The target was the regulatory protein RecX from unclassified Candidatus Saccharibacteria.

Target sequence: MKITSITPQQRTEGRYSVYVDGEFALGVGEDELVRLGLYTGQELTGDQLERARAEAEFSKAYQRVVNYISIRPRSEREITDYMRRKSYSVETARAVLDKVKRLQLVDDQAFARSWVEWRQSTTPRSRYQLQQELGQKGVDEETIEEALSGIDENEQVHVARALIDKKGHRYSSRQKLMSYLSRQGFTYDTIQKALDEEAE

Starting nanobody, numbered sequentially along the chain: QVQLQESGGGLVQAGGSLRLSCAASGYTYIFYPMGWYRQAPGKEREFVAAINIVGKTNYADSVKGRFTISRDNAKNTVYLQMNSLKPEDTAVYYCAALNGFSRRYGYWGQGTQVTVSS

The predicted pose of the binder on its target:
Amino acid sequence: MKITSITPQQRTEGRYSVYVDGEFALGVGEDELVRLGLYTGQELTGDQLERARAEAEFSKAYQRVVNYISIRPRSEREITDYMRRKSYSVETARAVLDKVKRLQLVDDQAFARSWVEWRQSTTPRSRYQLQQELGQKGVDEETIEEALSGIDENEQVHVARALIDKKGHRYSSRQKLMSYLSRQGFTYDTIQKALDEEAE
Amino acid sequence: QVQLQESGGGLVQAGGSLRLSCAASGYTYIFYPMGWYRQAPGKEREFVAAINIVGKTNYADSVKGRFTISRDNAKNTVYLQMNSLKPEDTAVYYCAALNGFSRRYGYWGQGTQVTVSS
Repeated sequence: MKITSITPQQRTEGRYSVYVDGEFALGVGEDELVRLGLYTGQELTGDQLERARAEAEFSKAYQRVVNYISIRPRSEREITDYMRRKSYSVETARAVLDKVKRLQLVDDQAFARSWVEWRQSTTPRSRYQLQQELGQKGVDEETIEEALSGIDENEQVHVARALIDKKGHRYSSRQKLMSYLSRQGFTYDTIQKALDEEAE
Repeated sequence: QVQLQESGGGLVQAGGSLRLSCAASGYTYIFYPMGWYRQAPGKEREFVAAINIVGKTNYADSVKGRFTISRDNAKNTVYLQMNSLKPEDTAVYYCAALNGFSRRYGYWGQGTQVTVSS
């Protein structure tokens, strides 16, 4: 098999189309051209072409994952799910995840701490709600518990009081309000303190 | 708690250069966009430069081409290389970090003085 041309892609700066025996074979970045040593007229075996395709898949997946991370922090599971939705191979997904972890672009501890900090500064949640949200992101239990370690009972009472002030008038009885707060994930002790104490 | 510590400020003649550093400590905040603001006496704090976790940069028009922001994610440190300094660059320079889920900077350093003499 012979590389018959390497042409720049019109709308994708720094990317090239590689043609083998006159047909499109793969797209690559400029760094990949150099690293893989690809040139017009080069002879390739089937194995060499498959290795080049695997490297091209990795490079494309890595670029997309980096862009995905640049929008907001991502958990490890969000990254692996993203790559599965894009139909990248298991080998590519593992290699990309390993690289972004080495570069410290993915860290579930940092993710969970940032999530809790953000939630409690914008739309405060019960400890239970935070645990469920982080679990849905695929963060393990030990990491979740560490991220929640700074949330104490006084903070949860304040959160529950704020919710009572905002929505308490919608409930015809203390029991219905307590049931609502329980469904929001507050403990019984927290609910009692929030209802029995005035806000400071 | 995240703490930000600036360093590298000082006195320099017009046309000179300085390099500011900002190190984050307390937690690993590798996902946080980081940036620099400055405040001259009697003026409001103004944006200078920002860099996100993947290295994409933004600059205020007044510093484009003269200032370069960079980051070392492994050290949670951001740098501001300031070249061709002018007297109007004289200010206290503040490092800021953004929680990656937020649109507002949540953490600020105490600032480092930069003085450019004519």

All structures and binding outcomes described here came from a model, and none was measured.

## Trial 1: Position 100

In the binder's CDR3 loop, glycine 100 was mutated to proline. The glycine had only grazed target Arg72 and Pro73. The mutation was predicted to weaken binding, so the starting design remained the template, the best design so far. Pro100 rested against target Pro73, but binder Phe31 and Phe101 lost contacts, perhaps because the stiffer backbone displaced them.

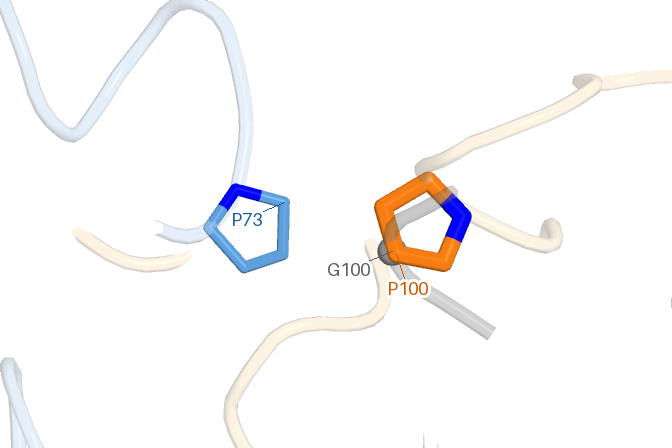
Glycine 100 to proline beside target Pro73, with the old residue gray, the new orange and the target blue. In every panel, a dashed line is a polar contact in that particular model; a bond that most other predictions lack is treated as absent in the text.

## Trial 2: Position 29

In CDR1, tyrosine 29, which had no stable target contact, was changed to tryptophan. The variant scored below the template. Trp29 found no partner either. Binder Gln1 and Thr28 gained contacts while Asn99 and Phe101 lost hydrogen bonds, suggesting that the larger ring acted indirectly.

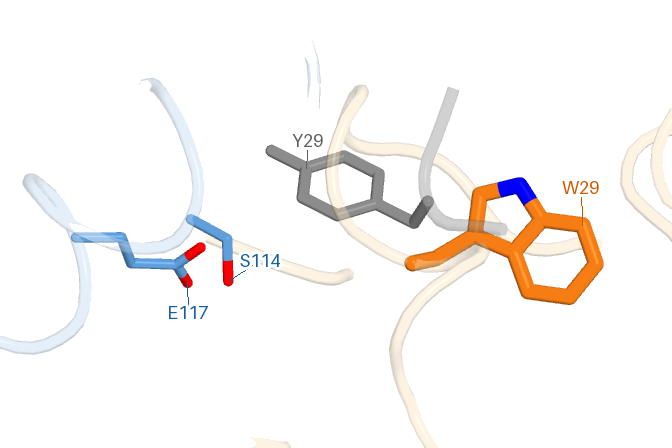
Tyrosine 29 to tryptophan, with target Ser114 and Glu117.

## Trial 3: Positions 30, 31, 32 and 101

This trial changed isoleucine 30 to asparagine, phenylalanine 31 to tyrosine, tyrosine 32 to tryptophan and phenylalanine 101 to tyrosine. Ile30 had touched target Gln104, and Tyr32 had hydrogen-bonded to target Glu117. Both phenylalanines had lain against target Pro73 and Phe111, with Phe101 also reaching Trp115 and Trp118.

The predicted loss was large, and the model could not place the binder reliably. Added hydroxyls may have suited this nonpolar patch poorly, though no mutation was isolated.

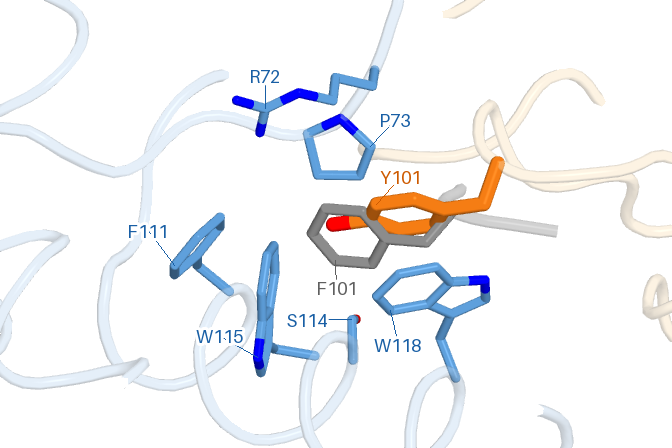
Phenylalanine 101 to tyrosine among target Pro73, Phe111, Trp115 and Trp118.

## Trial 4: Positions 28, 30, 99 and 101

The mutations were threonine 28 to leucine, isoleucine 30 to glutamine, asparagine 99 to histidine and phenylalanine 101 to tryptophan. Thr28 had skimmed target Asp107 and Ala110, Ile30 had met Gln104, Asn99 had hydrogen-bonded to Glu117 and the Ser114 backbone, and Phe101 had occupied the aromatic patch.

By the model, this variant was less likely to bind. The binder shifted: Trp101 stayed on the patch and His99 met target Trp118, but Leu28 and Gln30 made no lasting contact. The bulkier Trp101 was one possible cause.

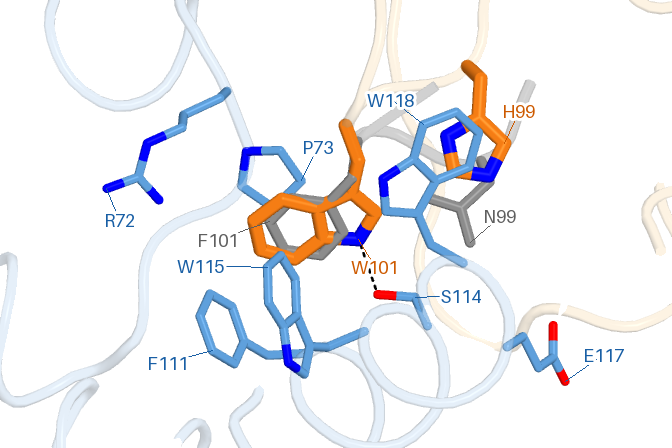
Phenylalanine 101 to tryptophan and asparagine 99 to histidine, near target Phe111, Ser114 and Trp118.

## Trial 5: Position 53

In CDR2, isoleucine 53, which leaned on target Ile69, was mutated to aspartate. The variant scored far below the template and had no dependable placement. Burying a carboxylate against a hydrophobic side chain probably cost it its water without supplying a polar partner.

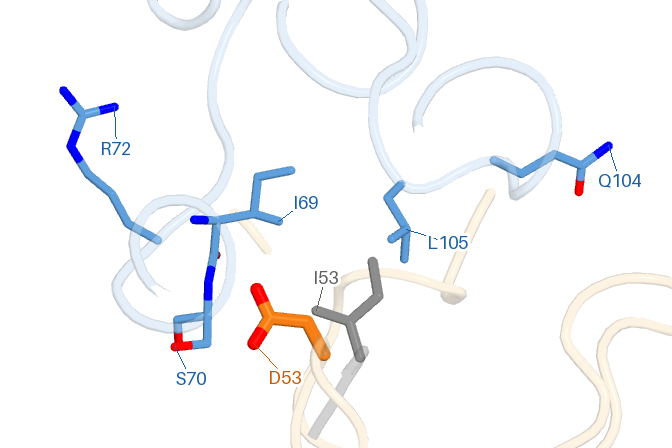
Isoleucine 53 to aspartate, overlaid on the template's pose, near target Ile69, Ser70 and Leu105.

## Trial 6: Position 99

Asparagine 99, the hydrogen-bond partner of target Ser114 and Glu117, was changed to threonine. This was predicted to weaken binding greatly, and no convincing complex emerged. Threonine is short and branches close to the backbone, so it may have missed those partners or distorted CDR3.

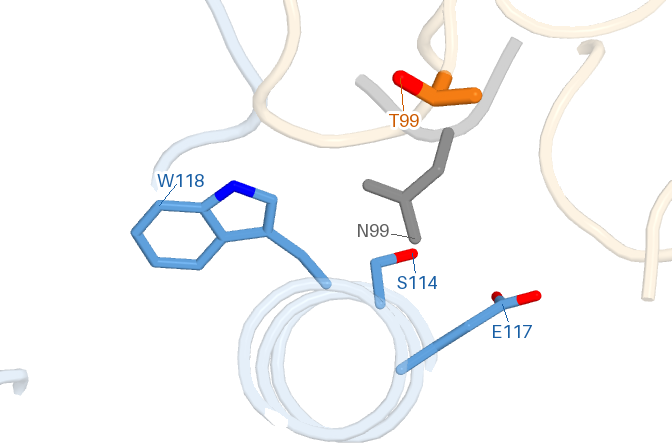
Asparagine 99 to threonine, with target Ser114, Glu117 and Trp118.

## Trial 7: Position 99

The same hydrogen-bonding asparagine 99 was next mutated to histidine. Predicted binding was about unchanged, and the template kept asparagine. His99 hydrogen-bonded to target Ser114 and lay against Glu117 and Trp118, which apparently compensated for the original bonds.

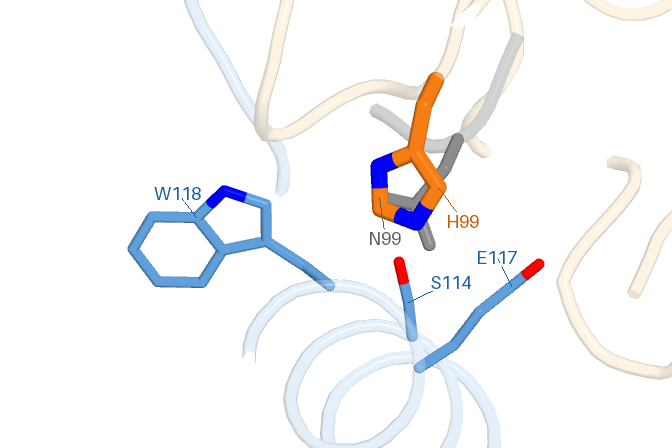
Asparagine 99 to histidine, with target Ser114, Glu117 and Trp118.

## Trial 8: Positions 29, 30, 100 and 102

This trial combined tyrosine 29 to phenylalanine, isoleucine 30 to arginine, glycine 100 to proline and serine 102 to aspartate. Tyr29 had lacked a partner, Ile30 had touched target Gln104, and Gly100 and Ser102 had only brushed the target.

The combination was a predicted gain and became the template. Arg30 formed a salt bridge with target Asp107, although near the like charge of Arg113. Pro100 met target Pro73, Asp102 met Trp118, and Phe29 stayed unengaged. Binder Thr28 also gained a hydrogen bond to target Glu117. No single mutation could be credited, and since Pro100 alone had been unfavorable, its neighbors probably altered or outweighed its effect.

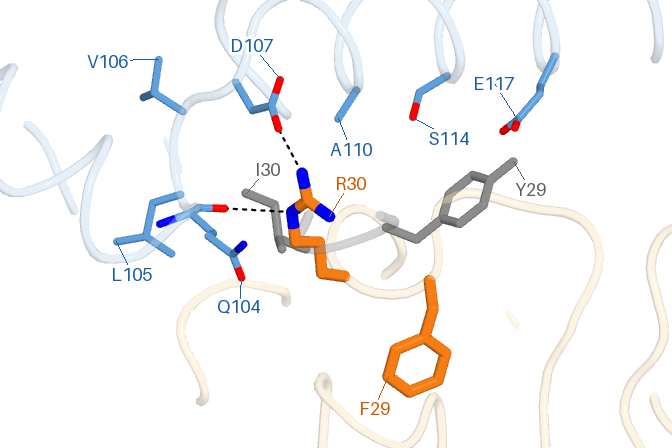
Isoleucine 30 to arginine and tyrosine 29 to phenylalanine, with target Gln104, Asp107 and Glu117.

## Trial 9: Position 102

Aspartate 102, lying against target Trp118, was returned to serine. The variant scored about level with the template, which retained aspartate. Ser102 scarcely reached Trp118, so that contact seemed to contribute little.

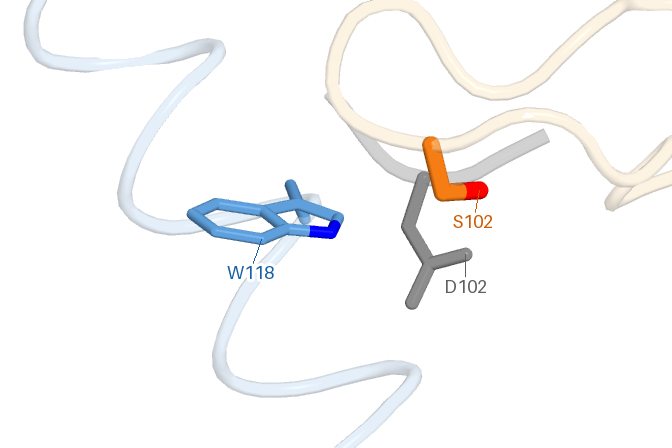
Aspartate 102 to serine beside target Trp118.

## Trial 10: Position 27

In CDR1, tyrosine 27, by now in marginal contact with target Glu117, was mutated to phenylalanine. Removing the hydroxyl was predicted to strengthen binding, and Phe27 entered the template. Its contact remained just as faint, leaving the gain unexplained.

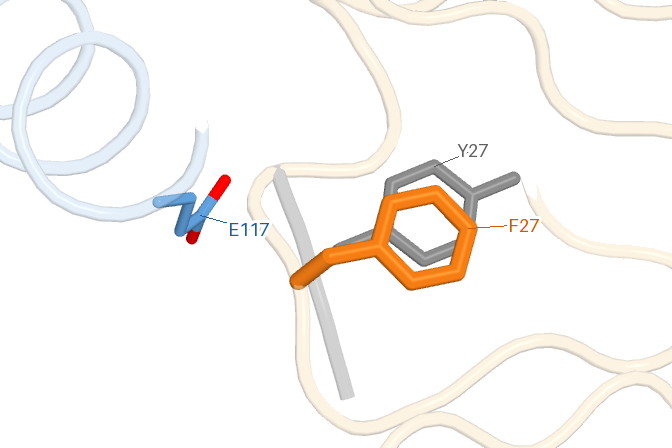
Tyrosine 27 to phenylalanine near target Glu117.

## Trial 11: Position 106

In CDR3, glycine 106, which had no persistent target contact, was changed to aspartate. A predicted loss followed. Asp106 also stayed off the target, so the cause may have lain within the loop, where glycine permits unusual backbone angles.

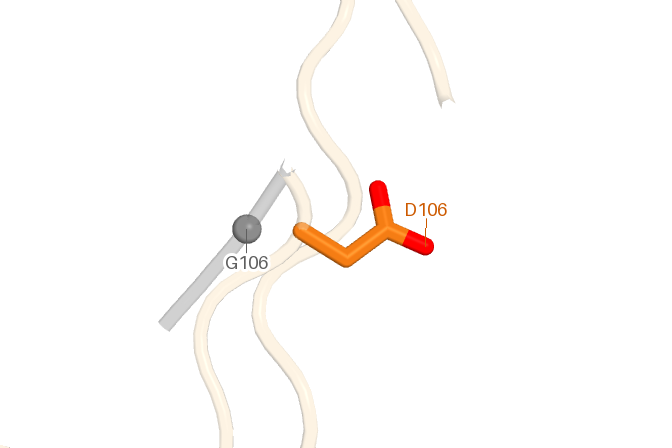
Glycine 106 to aspartate, with no target residue close enough to draw.

## Trial 12: Positions 28, 101, 102 and 107

The mutations were threonine 28 to serine, phenylalanine 101 to asparagine, aspartate 102 to valine and tyrosine 107 to histidine. Thr28 had engaged target Ala110 and Glu117, Phe101 the aromatic patch and Asp102 target Trp118, while Tyr107 had grazed target Ser121.

The model found this variant far less likely to bind and settled on no reliable arrangement. Losing the Phe101 ring was a plausible cause, but could not be separated from the other mutations.

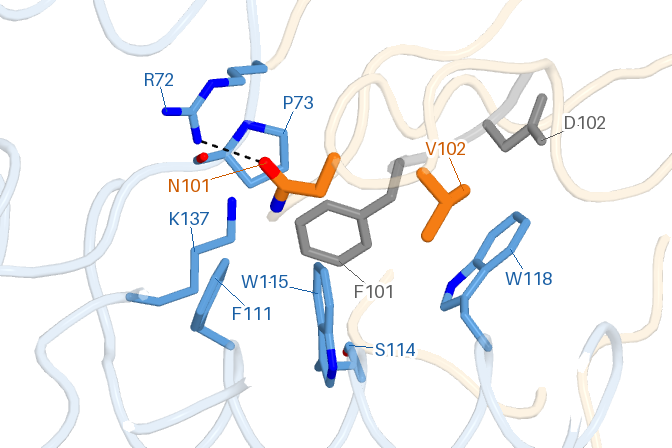
Phenylalanine 101 to asparagine and aspartate 102 to valine, with target Phe111, Trp115 and Trp118.

## Trial 13: Position 30

Arginine 30, salt-bridged to target Asp107 and close to Arg113, was mutated to methionine. The prediction hardly moved, and arginine stayed. Met30 lay against target Gln104 and Ala110. Nonpolar contact and relief from charge repulsion may have offset the lost salt bridge.

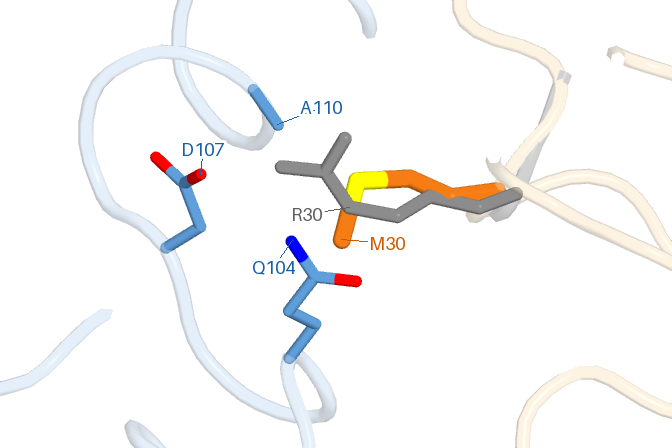
Arginine 30 to methionine, with target Gln104, Asp107 and Ala110.

## Trial 14: Positions 32, 54, 56 and 107

This trial changed tyrosine 32 to phenylalanine, valine 54 to glutamine, lysine 56 to aspartate and tyrosine 107 to serine. Tyr32 had hydrogen-bonded to target Glu117, and Val54 had nestled against target Val66, Ile69 and Ser70. Lys56 and Tyr107 had made little or no contact.

The predicted loss was large, with no trustworthy complex. Removing the Tyr32 hydroxyl or making position 54 polar could each have contributed, but neither was tested alone.

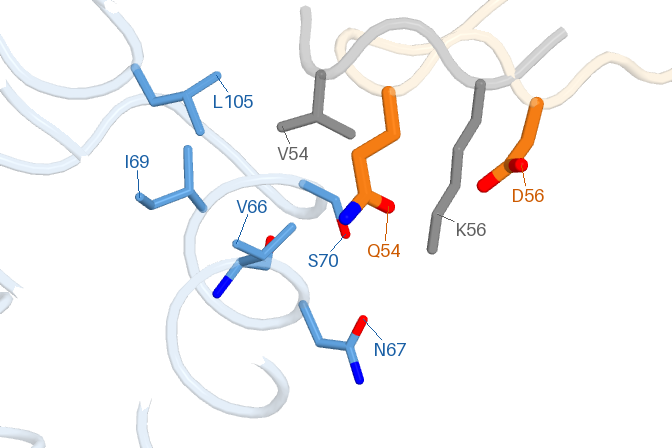
Valine 54 to glutamine and lysine 56 to aspartate, near target Val66, Ile69 and Ser70.

## Trial 15: Position 27

Phenylalanine 27, at the fringe of target Glu117, was changed to leucine. The variant scored about the same, and the template kept phenylalanine. Leu27 was equally peripheral, suggesting that an aromatic ring was unnecessary here.

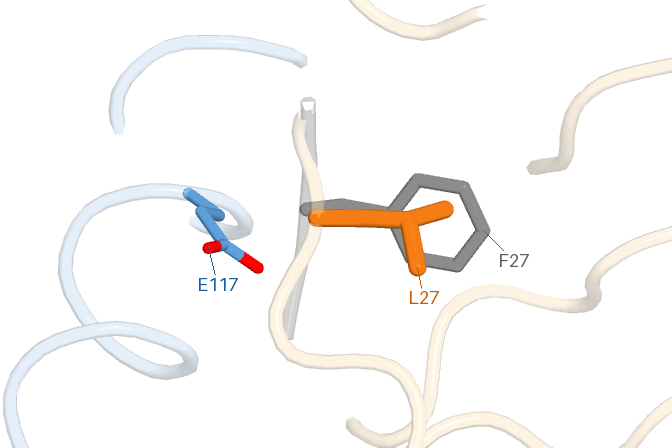
Phenylalanine 27 to leucine near target Glu117.

## Trial 16: Position 99

Asparagine 99 was mutated to tyrosine. In this template the asparagine rested on target Trp118, without its original hydrogen bonds. The variant scored above the template and replaced it. Tyr99 spanned target Trp118, Ser121 and Thr122, while binder Asp102 and Tyr107 gained hydrogen bonds to Trp118 and Ser121, respectively. The long aromatic side chain probably reached farther along this helix than asparagine, threonine or histidine could.

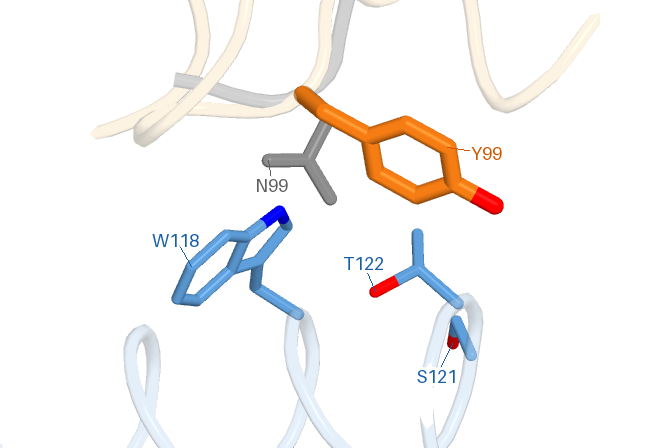
Asparagine 99 to tyrosine, with target Trp118, Ser121 and Thr122.

## Trial 17: Position 107

Tyrosine 107, now hydrogen-bonded to target Ser121, was changed to phenylalanine. Predicted binding held steady, and tyrosine was retained. Phe107 lost the contact, but binder Tyr99 took up a hydrogen bond to Ser121, possibly compensating.

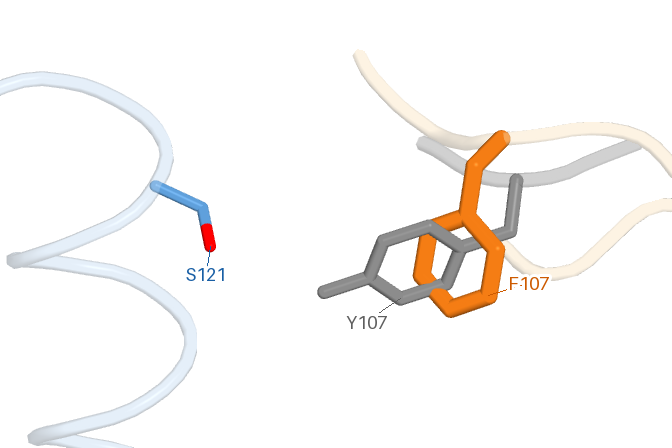
Tyrosine 107 to phenylalanine near target Ser121.

## What the predictions favored

The best design came from trial 16 and scored far above the start. It carried Phe27, Phe29, Arg30, Tyr99, Pro100 and Asp102.

Final sequence: QVQLQESGGGLVQAGGSLRLSCAASGFTFRFYPMGWYRQAPGKEREFVAAINIVGKTNYADSVKGRFTISRDNAKNTVYLQMNSLKPEDTAVYYCAALYPFDRRYGYWGQGTQVTVSS

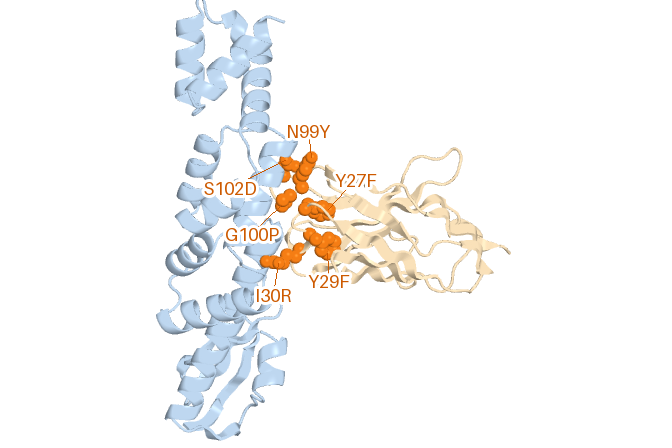
The final complex, with the target pale blue, the binder pale orange and the mutated side chains as orange spheres.

The predictions favored a nonpolar core: binder Phe31 and Phe101 on target Pro73 and Phe111, with Phe101 extending to Trp115 and Trp118, and aliphatic Ile53 and Val54 beside target Ile69. Around it, the hydroxyl-bearing Thr28 and Tyr32 hydrogen-bonded to target Glu117, and tyrosine at 99 covered the helix from Trp118 to Thr122.

The binder's edges were more tolerant, accepting phenylalanine or leucine at 27, arginine or methionine at 30, aspartate or serine at 102, and tyrosine or phenylalanine at 107. The model disfavored aspartate at 53 and threonine at 99 strongly, and also tryptophan at 29, aspartate at 106 and proline at 100 on its own. Combinations that put more polar side chains at 31, 54 or 101 all brought predicted losses.